The target, a DUF4259 domain-containing protein from Brevundimonas, had this sequence: MMGTWGLAAFENDDAVDLGYEIEEGGWTVATRAMAKVILKFGYLEAPDSQRGVAAATLVAAKRRPDVVDLSPEVAILRDLLPPPPPFSAQLARLTLNRVMRRSELQELWAESPELDEWRAETSKGLQAL

The starting binder, a nanobody (VHH), had this sequence: QVQLQESGGGLVQAGGSLRLSCTTSGFTNPRYDLSWFRQAPGEEREFVGAIVDFTGITDYADSVKGRFTISRDNAKNTFYLQMNSLKTEDTAVYYCAAVDLLRNPDPNDYQYWGQGTQVTVSS

Computed backbone of the complex, before any changes:
């Protein structure tokens, strides 16, 4: 999977790019990335899926930093952000479930031996939400 | 028993504005996603925009961004599509649709559809 080097939410280029956008635009950027996933009619492509997972995982990590591990750079971003909007946990849960159930990202992981590992890693976010 | 009914379609000159309404009934909670779609003759149905009702967050197709706005009135049973700066390519039948986001986490599989309202933009 091009631009991806691990299973974690921020171990890909789309998520790293989103992290920079959130650093500048705050939670509004994250909530729009999640909304784009759950509002998508039809086929949900991998870049939007990766951004949605990253945003949702950041919400989860803000709520439970003890459950959700982030790289040092993203953990700094998490700590600098204010509390997210009240609807964020529900939006994040919907986003993670949508991506894991039916998306190009899920299909790409399903073509590899790492699908179950990816689901387990991504589900740490659901535990925190 | 969920029902959707569009209204407000008609003929308008290019550059003009029109507001569509989607009246909803049978909704028992605020967790529904409401979307607007359109279909021109011989074309596939195209996403226009949507709102996540419990958050008020909206998103729009690139072709309509900045020109179209989805809103909800205080009565909560009516959603609007405000269409400004209309172009002839906006000519289509417009549909509203709804899905219970909490019960359908797989692709936005809209469960309820209106009958459609015709919008015609003349040059």
């Amino acid at each position: 999977m091009m631009g991806t080097w691990g299973l974690a939410a921020f171990e890909n280029d789309d998520a790293v790019d989103l992290g920079y956008e959130i650093e500048e635009g705050g939670w509004t950027v994250a909530t729009r990335a999640m909304a784009k996933v759950i509002l998508k009619f039809g086929y949900l492509e991998a870049p939007d899926s990766q951004r949605g997972v990253a945003a949702a995982t950041l919400v989860a990590a803000k709520r439970r930093p003890d459950v959700v591990d982030l790289s040092p750079e993203v953990a700094i971003l998490r700590d600098l952000l204010p509390p997210p909007p009240p609807f964020s946990a529900q939006l994040a849960r919907l986003t993670l479930n949508r991506v894991m159930r039916r998306s190009e990202l899920q299909e790409l992981w399903a073509e590899s031996p790492e699908l179950d590992e990816w689901r387990a890693e991504t589900s740490k976010g659901l535990q925190a939400l | 028993q969920v029902q959707l009914q569009e209204s407000g379609g008609g003929l308008v000159q290019a550059g003009g504005s029109l507001r569509l309404s989607c009246t909803t009934s049978g909704f028992t909670n605020p967790r529904y996603d409401l979307s607007w779609f359109r279909q021109a003759p011989g074309e596939e149905r195209e996403f226009v925009g949507a709102i996540v009702d419990f958050t008020g967050i909206t998103d729009y197709a690139d072709s309509v961004k900045g020109r179209f706005t989805i809103s909800r009135d205080n009565a909560k049973n009516t959603f609007y599509l405000q269409m400004n700066s209309l172009k002839t390519e906006d000519t289509a039948v417009y549909y509203c649709a709804a899905v219970d986001l909490l019960r359908n986490p797989d692709p936005n599989d809209y469960q309820y559809w209106g009958q459609g309202t015709q919008v015609t933009v003349s040059s």

The site lay mostly on the target's helices, which contributed T31, R32, A35, I38 and L39 from one stretch of the chain and F87, Q90, L91, L94, R98 and R101 from another. Loops added K40, F41, G42 and R102. Residues are numbered sequentially along each chain, so the nanobody's numbers follow no antibody convention. All structures and binding effects here were computed, and none was measured.

In each step, one or more edits were made to the working design, the best binder so far, and the variant was compared with it. The starting binder, which first held that role, could not be placed reliably on the target.

The first step made F54V in the binder's CDR2, exchanging an aromatic ring with no assigned contacts for a small branched side chain. With F54V, the binder ranked below the working design in predicted binding. The variant had no dependable placement either, so contacts could not explain the loss. F54 was retained.

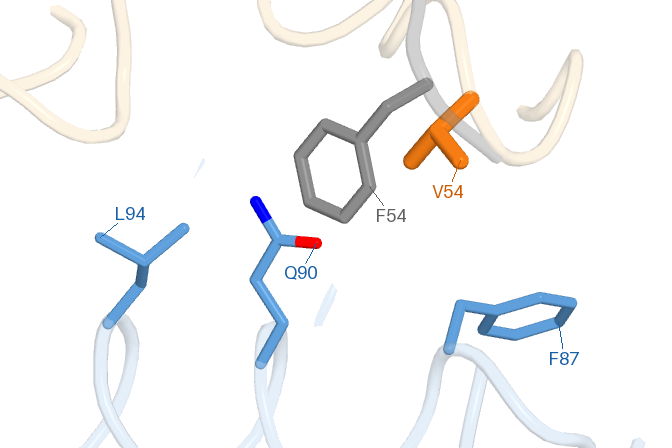
F54V is shown with the old side chain in gray, the new one in orange, and target residues F87, Q90 and L94 in blue. The close-ups each come from a single predicted structure, whose polar contacts are dashed; the text follows the consensus of the predictions, so the two can differ.

The next step, F54P, replaced the same phenylalanine with proline. In this variant, predicted recognition of the target was poorer than in the working design, and the edit was dropped. No clear binding mode emerged. Proline restricts the backbone and removes an amide hydrogen, but since valine also fared worse, loss of the ring may have mattered in this background.

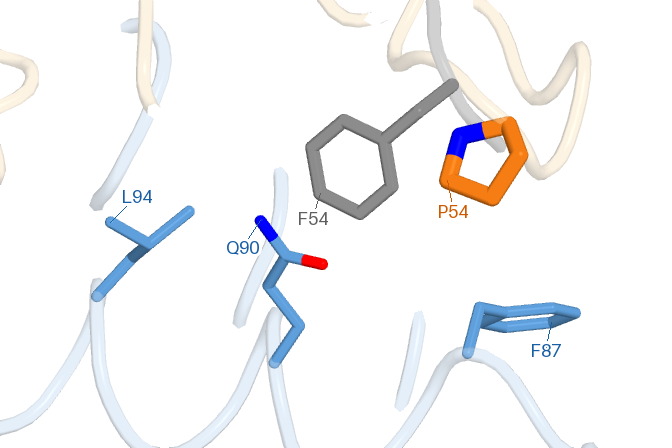
F54P is shown with target residues F87, Q90 and L94.

T55F+L101Y put aromatic side chains into CDR2 and CDR3, in place of a threonine and a leucine whose partners were unknown. As I read the prediction, the pair was a loss for binding. The binder's position remained uncertain, and this step alone could not divide the blame between the edits. Neither was kept.

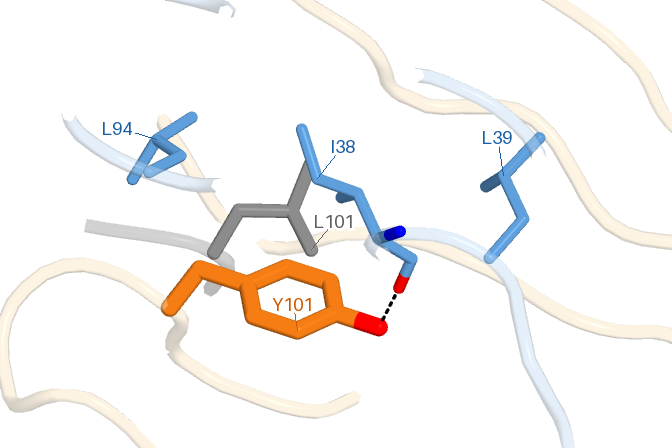
L101Y, one edit of the pair, is shown with target residues I38, L39 and L94.

L101Y was then made alone, replacing the same CDR3 leucine while leaving binder T55 intact. The binder bearing it was predicted to stick to the target worse than the working design, so leucine stayed. No contacts could be trusted, but the tyrosine was evidently unfavorable by itself and may have accounted for the preceding result. The effect of T55F remained unknown.

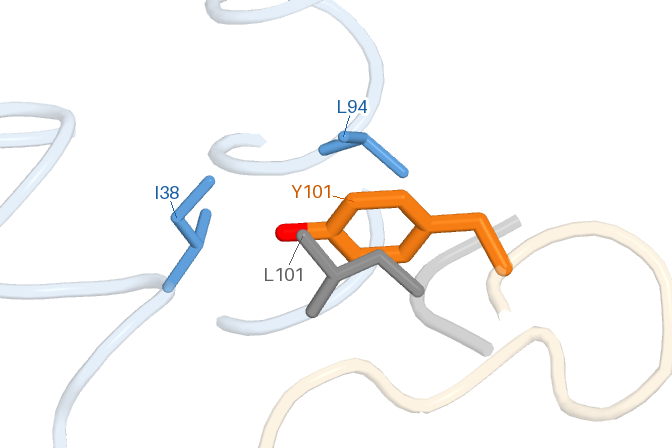
L101Y is shown with target residues I38 and L94.

D59L+D106G removed two of the binder's aspartates, one in CDR2 and one in CDR3, neither with an established partner. Given these edits, binding was expected to diminish, and both aspartates were retained. The modelled complex was again too uncertain to interpret. The lost negative charge or the flexibility of glycine could have contributed.

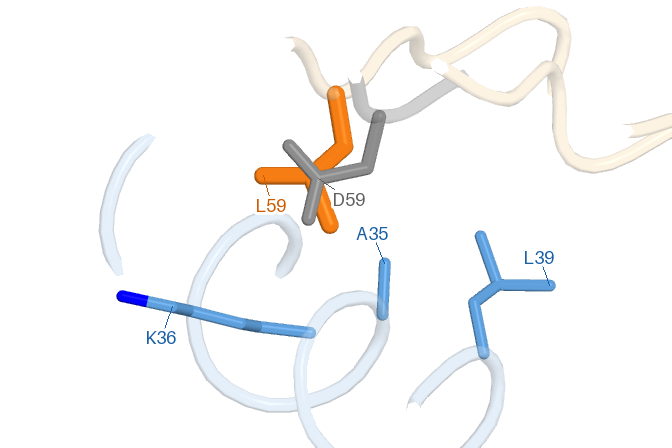
D59L, one edit of the pair, is shown with target residues A35, K36 and L39.

D106S changed only the CDR3 aspartate, to a small neutral side chain that can still form hydrogen bonds. With D106S, the binder was computed to rank below the working design, and the edit was set aside. There was still no settled placement, although the result suggested that serine could not supply whatever the carboxylate offered.

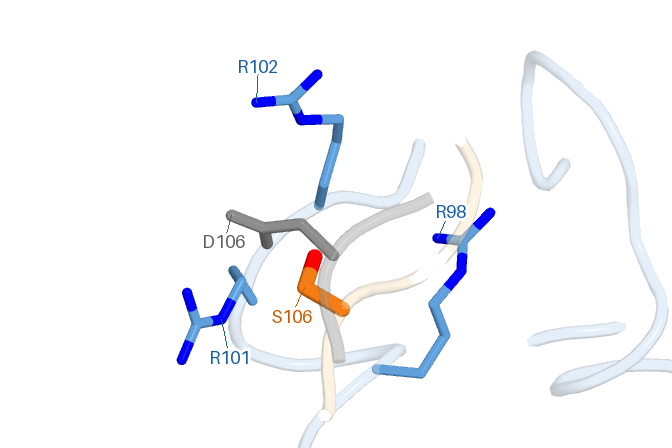
D106S is shown with target residues R98, R101 and R102.

D106W+N108E placed a large ring at binder position 106 and a negative charge two residues along CDR3. Neither original residue had known contacts. In this variant, predicted recognition was about equal to that of the working design, which therefore stood. The geometry remained unresolved. The glutamate might have compensated for the missing aspartate, but the two edits were not tested separately.

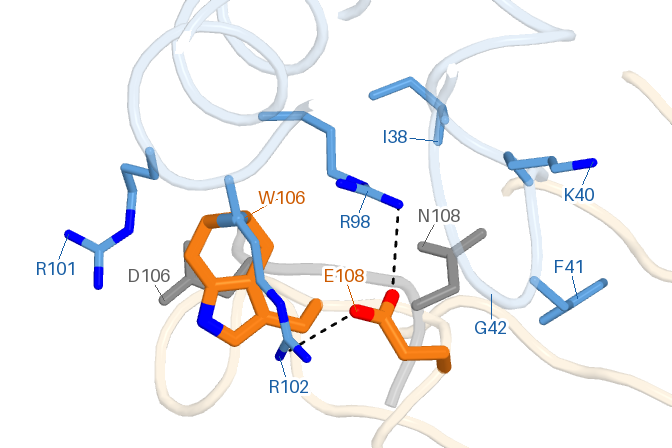
D106W+N108E is shown with target residues I38, K40, F41, G42, R98, R101 and R102.

A50W replaced a CDR2 alanine, whose contacts were undetermined, with the largest side chain. I took the computed result as a loss for binding, and the alanine stayed. The variant could not be positioned reliably, so crowding by the indole ring was only a guess at the cause.

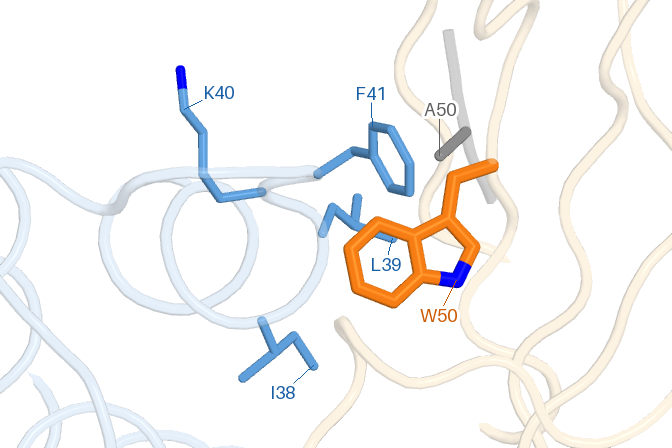
A50W is shown with target residues I38, L39, K40 and F41.

V52L lengthened a CDR2 side chain, also without assigned contacts, by one carbon. The binder bearing V52L was predicted to stick to the target far better than the working design. It now adopted a well-defined position, with L52 resting against target A35, I38 and L39. Residues three or four apart share a face of a helix, and these formed a nonpolar patch. Leucine branches farther from the backbone than valine does, and it probably reached surface that valine could not. This variant became the working design.

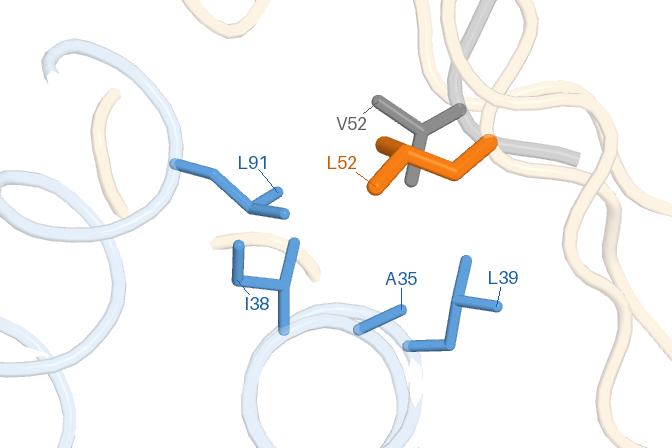
V52L is shown with target residues A35, I38, L39 and L91.

R31F altered the binder's CDR1, where the arginine lay against target Q90 and formed a hydrogen bond to it. Given R31F, the model expected greatly improved binding, and the edit was carried forward. The phenylalanine gave up the hydrogen bond but still packed against Q90. In CDR3, binder L101 gained contact with target I38, and binder L102 with target Q90. A plausible reading was that a rigid nonpolar ring cost less to bury than a flexible charged chain and let the neighboring loop settle. An exposed hydrogen bond often contributes little, because water can satisfy the same groups.

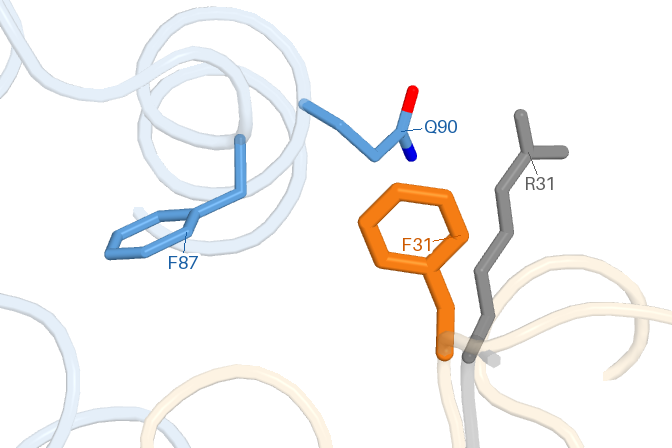
R31F is shown with target residues F87 and Q90.

T58I replaced a CDR2 threonine that only grazed target L39. With T58I, the binder ranked alongside the working design in predicted binding, and the edit was not adopted. The isoleucine likewise just brushed L39, although binder P105 picked up a contact with target R101. Position 58 seemed too peripheral for added hydrophobicity to count.

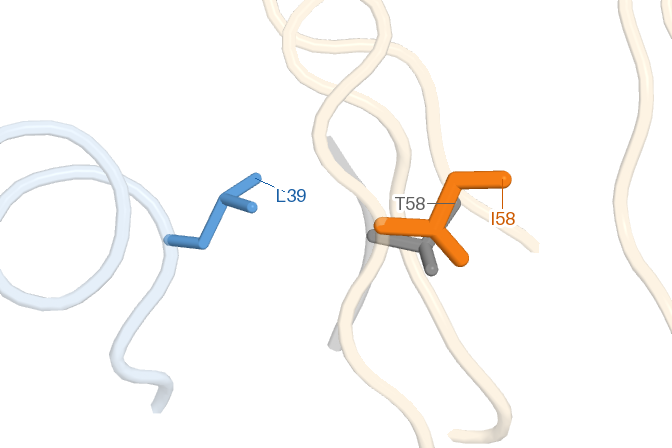
T58I is shown with target residue L39.

D33I replaced a CDR1 aspartate that made only glancing contact with target I38 and L39. In the D33I variant, predicted recognition was improved over the working design. The isoleucine packed against both residues, and binder F31 gained contact with target F87. Meanwhile, binder L52 lost its contact with target I38, and binder D106 lost a salt bridge to target R102. The likely benefit was a better chemical match, since a carboxylate beside nonpolar side chains gets nothing in return for the water it sheds, whereas isoleucine is readily buried there. D33I joined V52L and R31F in the working design.

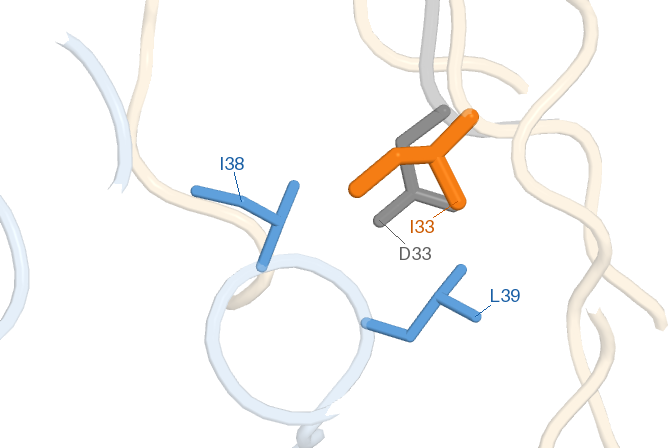
D33I is shown with target residues I38 and L39.

N108D put a charge on a CDR3 residue that leaned on target F41 and hydrogen-bonded to the backbone of target G42. To my reading, the prediction made this a non-event for binding, and N108 was retained. The aspartate preserved both interactions and added a salt bridge to target R102, while binder D106 regained its own. These ion pairs presumably repaid little more than the cost of partly dehydrating the charges.

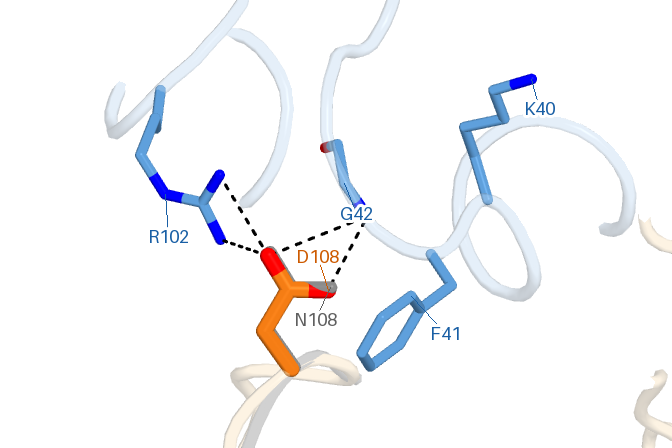
N108D is shown with target residues K40, F41, G42 and R102.

L102Y exchanged the CDR3 leucine that sat against target Q90 for a tyrosine. The binder bearing it was expected to hold the target less well than the working design. The tyrosine found no stable contact, and a new hydrogen bond from binder N108 to the backbone of target K40 did not make up the difference. The longer, flat side chain probably fitted poorly where leucine had rested, and the edit was discarded.

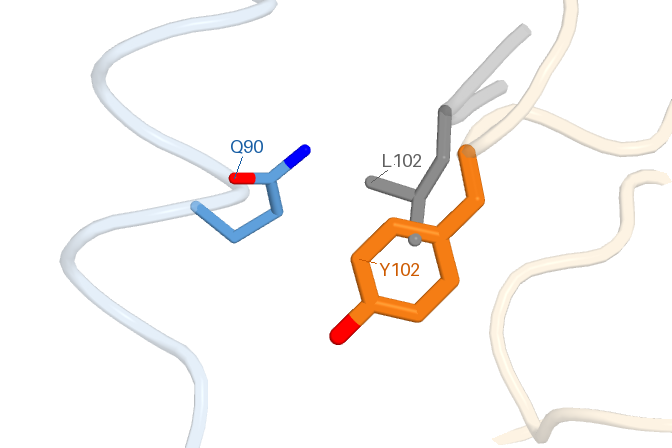
L102Y is shown with target residue Q90.

F54Y added a hydroxyl to the CDR2 ring that now lay against target F87 and L91. Given F54Y, the model expected essentially unaltered binding, so the working design stayed as it was. The tyrosine kept both contacts, and binder L52 recovered its contact with target I38. The hydroxyl was apparently accommodated without adding anything useful.

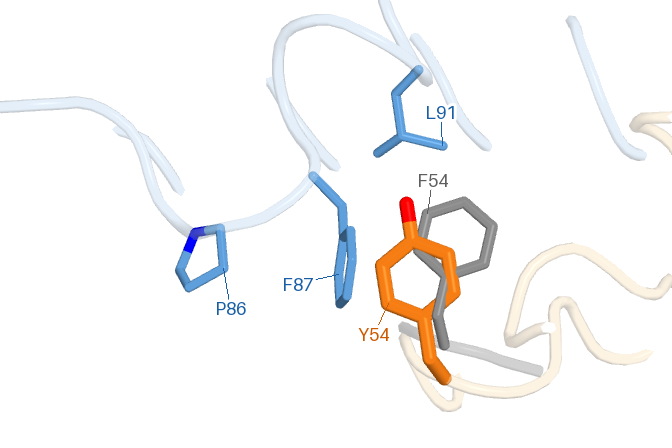
F54Y is shown with target residues P86, F87 and L91.

P30N+F54V changed two binder residues that shared a partner: P30 in CDR1 touched target F87, and F54 in CDR2 touched both F87 and L91. With this pair, the binder ranked above the working design in predicted binding, and both edits were kept. N30 had no persistent contact with the target, and V54 retained only F87. However, binder F31 now reached target L91, and binder T55 met target T31.

The smaller valine may have made room for its neighbors, or removing the proline may have let CDR1 adjust. Neither edit was isolated in this background, so neither could take the credit. F54V alone had been unfavorable in the starting binder, which suggested that its effect depended on P30N or on the edits adopted in between.

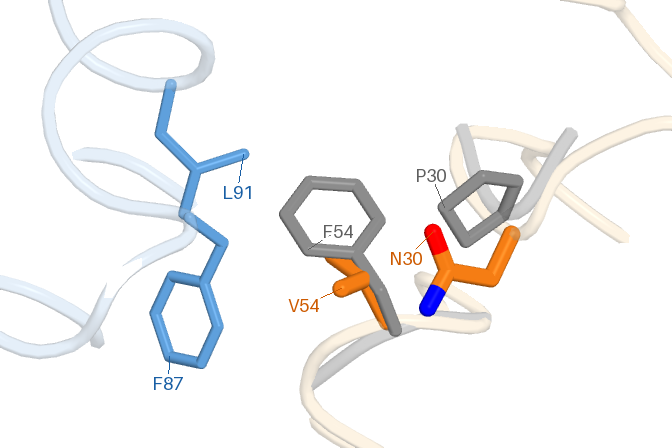
P30N+F54V is shown with target residues F87 and L91.

D106N neutralized the CDR3 aspartate, which in the current working design again formed a salt bridge with target R102. In this variant, predicted recognition was about equal to that of the working design, and D106 was retained. The asparagine only skimmed target R101, and binder P107 lost contact with target I38. The salt bridge thus seemed dispensable here. Serine's poorer showing earlier might have reflected its smaller size or the different background.

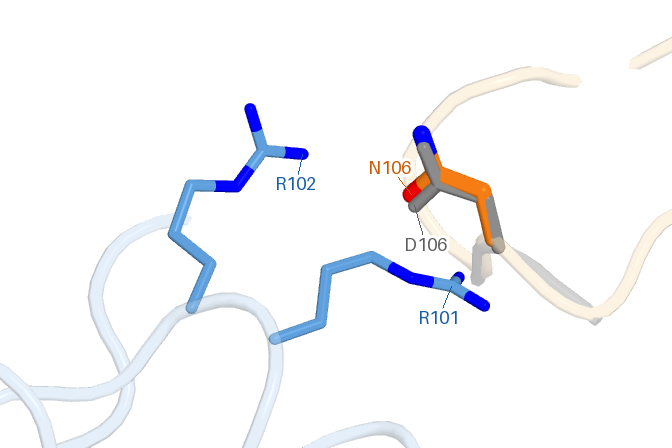
D106N is shown with target residues R101 and R102.

The best design overall carried P30N+R31F+D33I+V52L+F54V. It ranked far above the starting binder in predicted binding, and its interface was modelled with confidence.

Its sequence was: QVQLQESGGGLVQAGGSLRLSCTTSGFTNNFYILSWFRQAPGEEREFVGAILDVTGITDYADSVKGRFTISRDNAKNTFYLQMNSLKTEDTAVYYCAAVDLLRNPDPNDYQYWGQGTQVTVSS

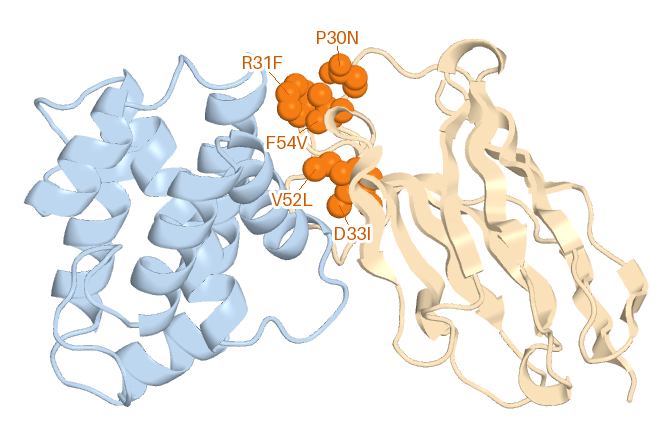
The whole final complex is shown with the target in pale blue, the binder in pale orange, and the side chains that differ from the start as orange spheres.

Above all, the predictions favored nonpolar side chains against two helical patches on the target. For the patch of A35, I38 and L39, they preferred leucine to valine at binder position 52 and isoleucine to aspartate at 33. For the patch of F87, Q90 and L91, they preferred phenylalanine to arginine at binder position 31 and leucine to tyrosine at 102. Binder position 54 accepted phenylalanine or tyrosine, or valine when accompanied by N30 and the other adopted edits.

Further contacts completed the modelled interface, though most were not tested individually. Binder T55, I57 and D59 lay along the target stretch from T31 to L39, while binder L101 and P107 linked target I38 to L94 and R98, respectively. Target F41 was surrounded by the binder's framework rings F37 and F47, together with N108 and Y110 of CDR3.

The predictions gave no reward for extra salt bridges to target R102 or for more hydrophobicity at the marginal binder position 58. They argued against the charged residues tried at binder positions 31 and 33 and against tyrosine at 102. On the weaker evidence of the starting background, they also disfavored tryptophan at 50, proline at 54, tyrosine at 101 and serine at 106. What they favored was hydrophobic side chains sized to fit the two patches, since bulk alone did not help.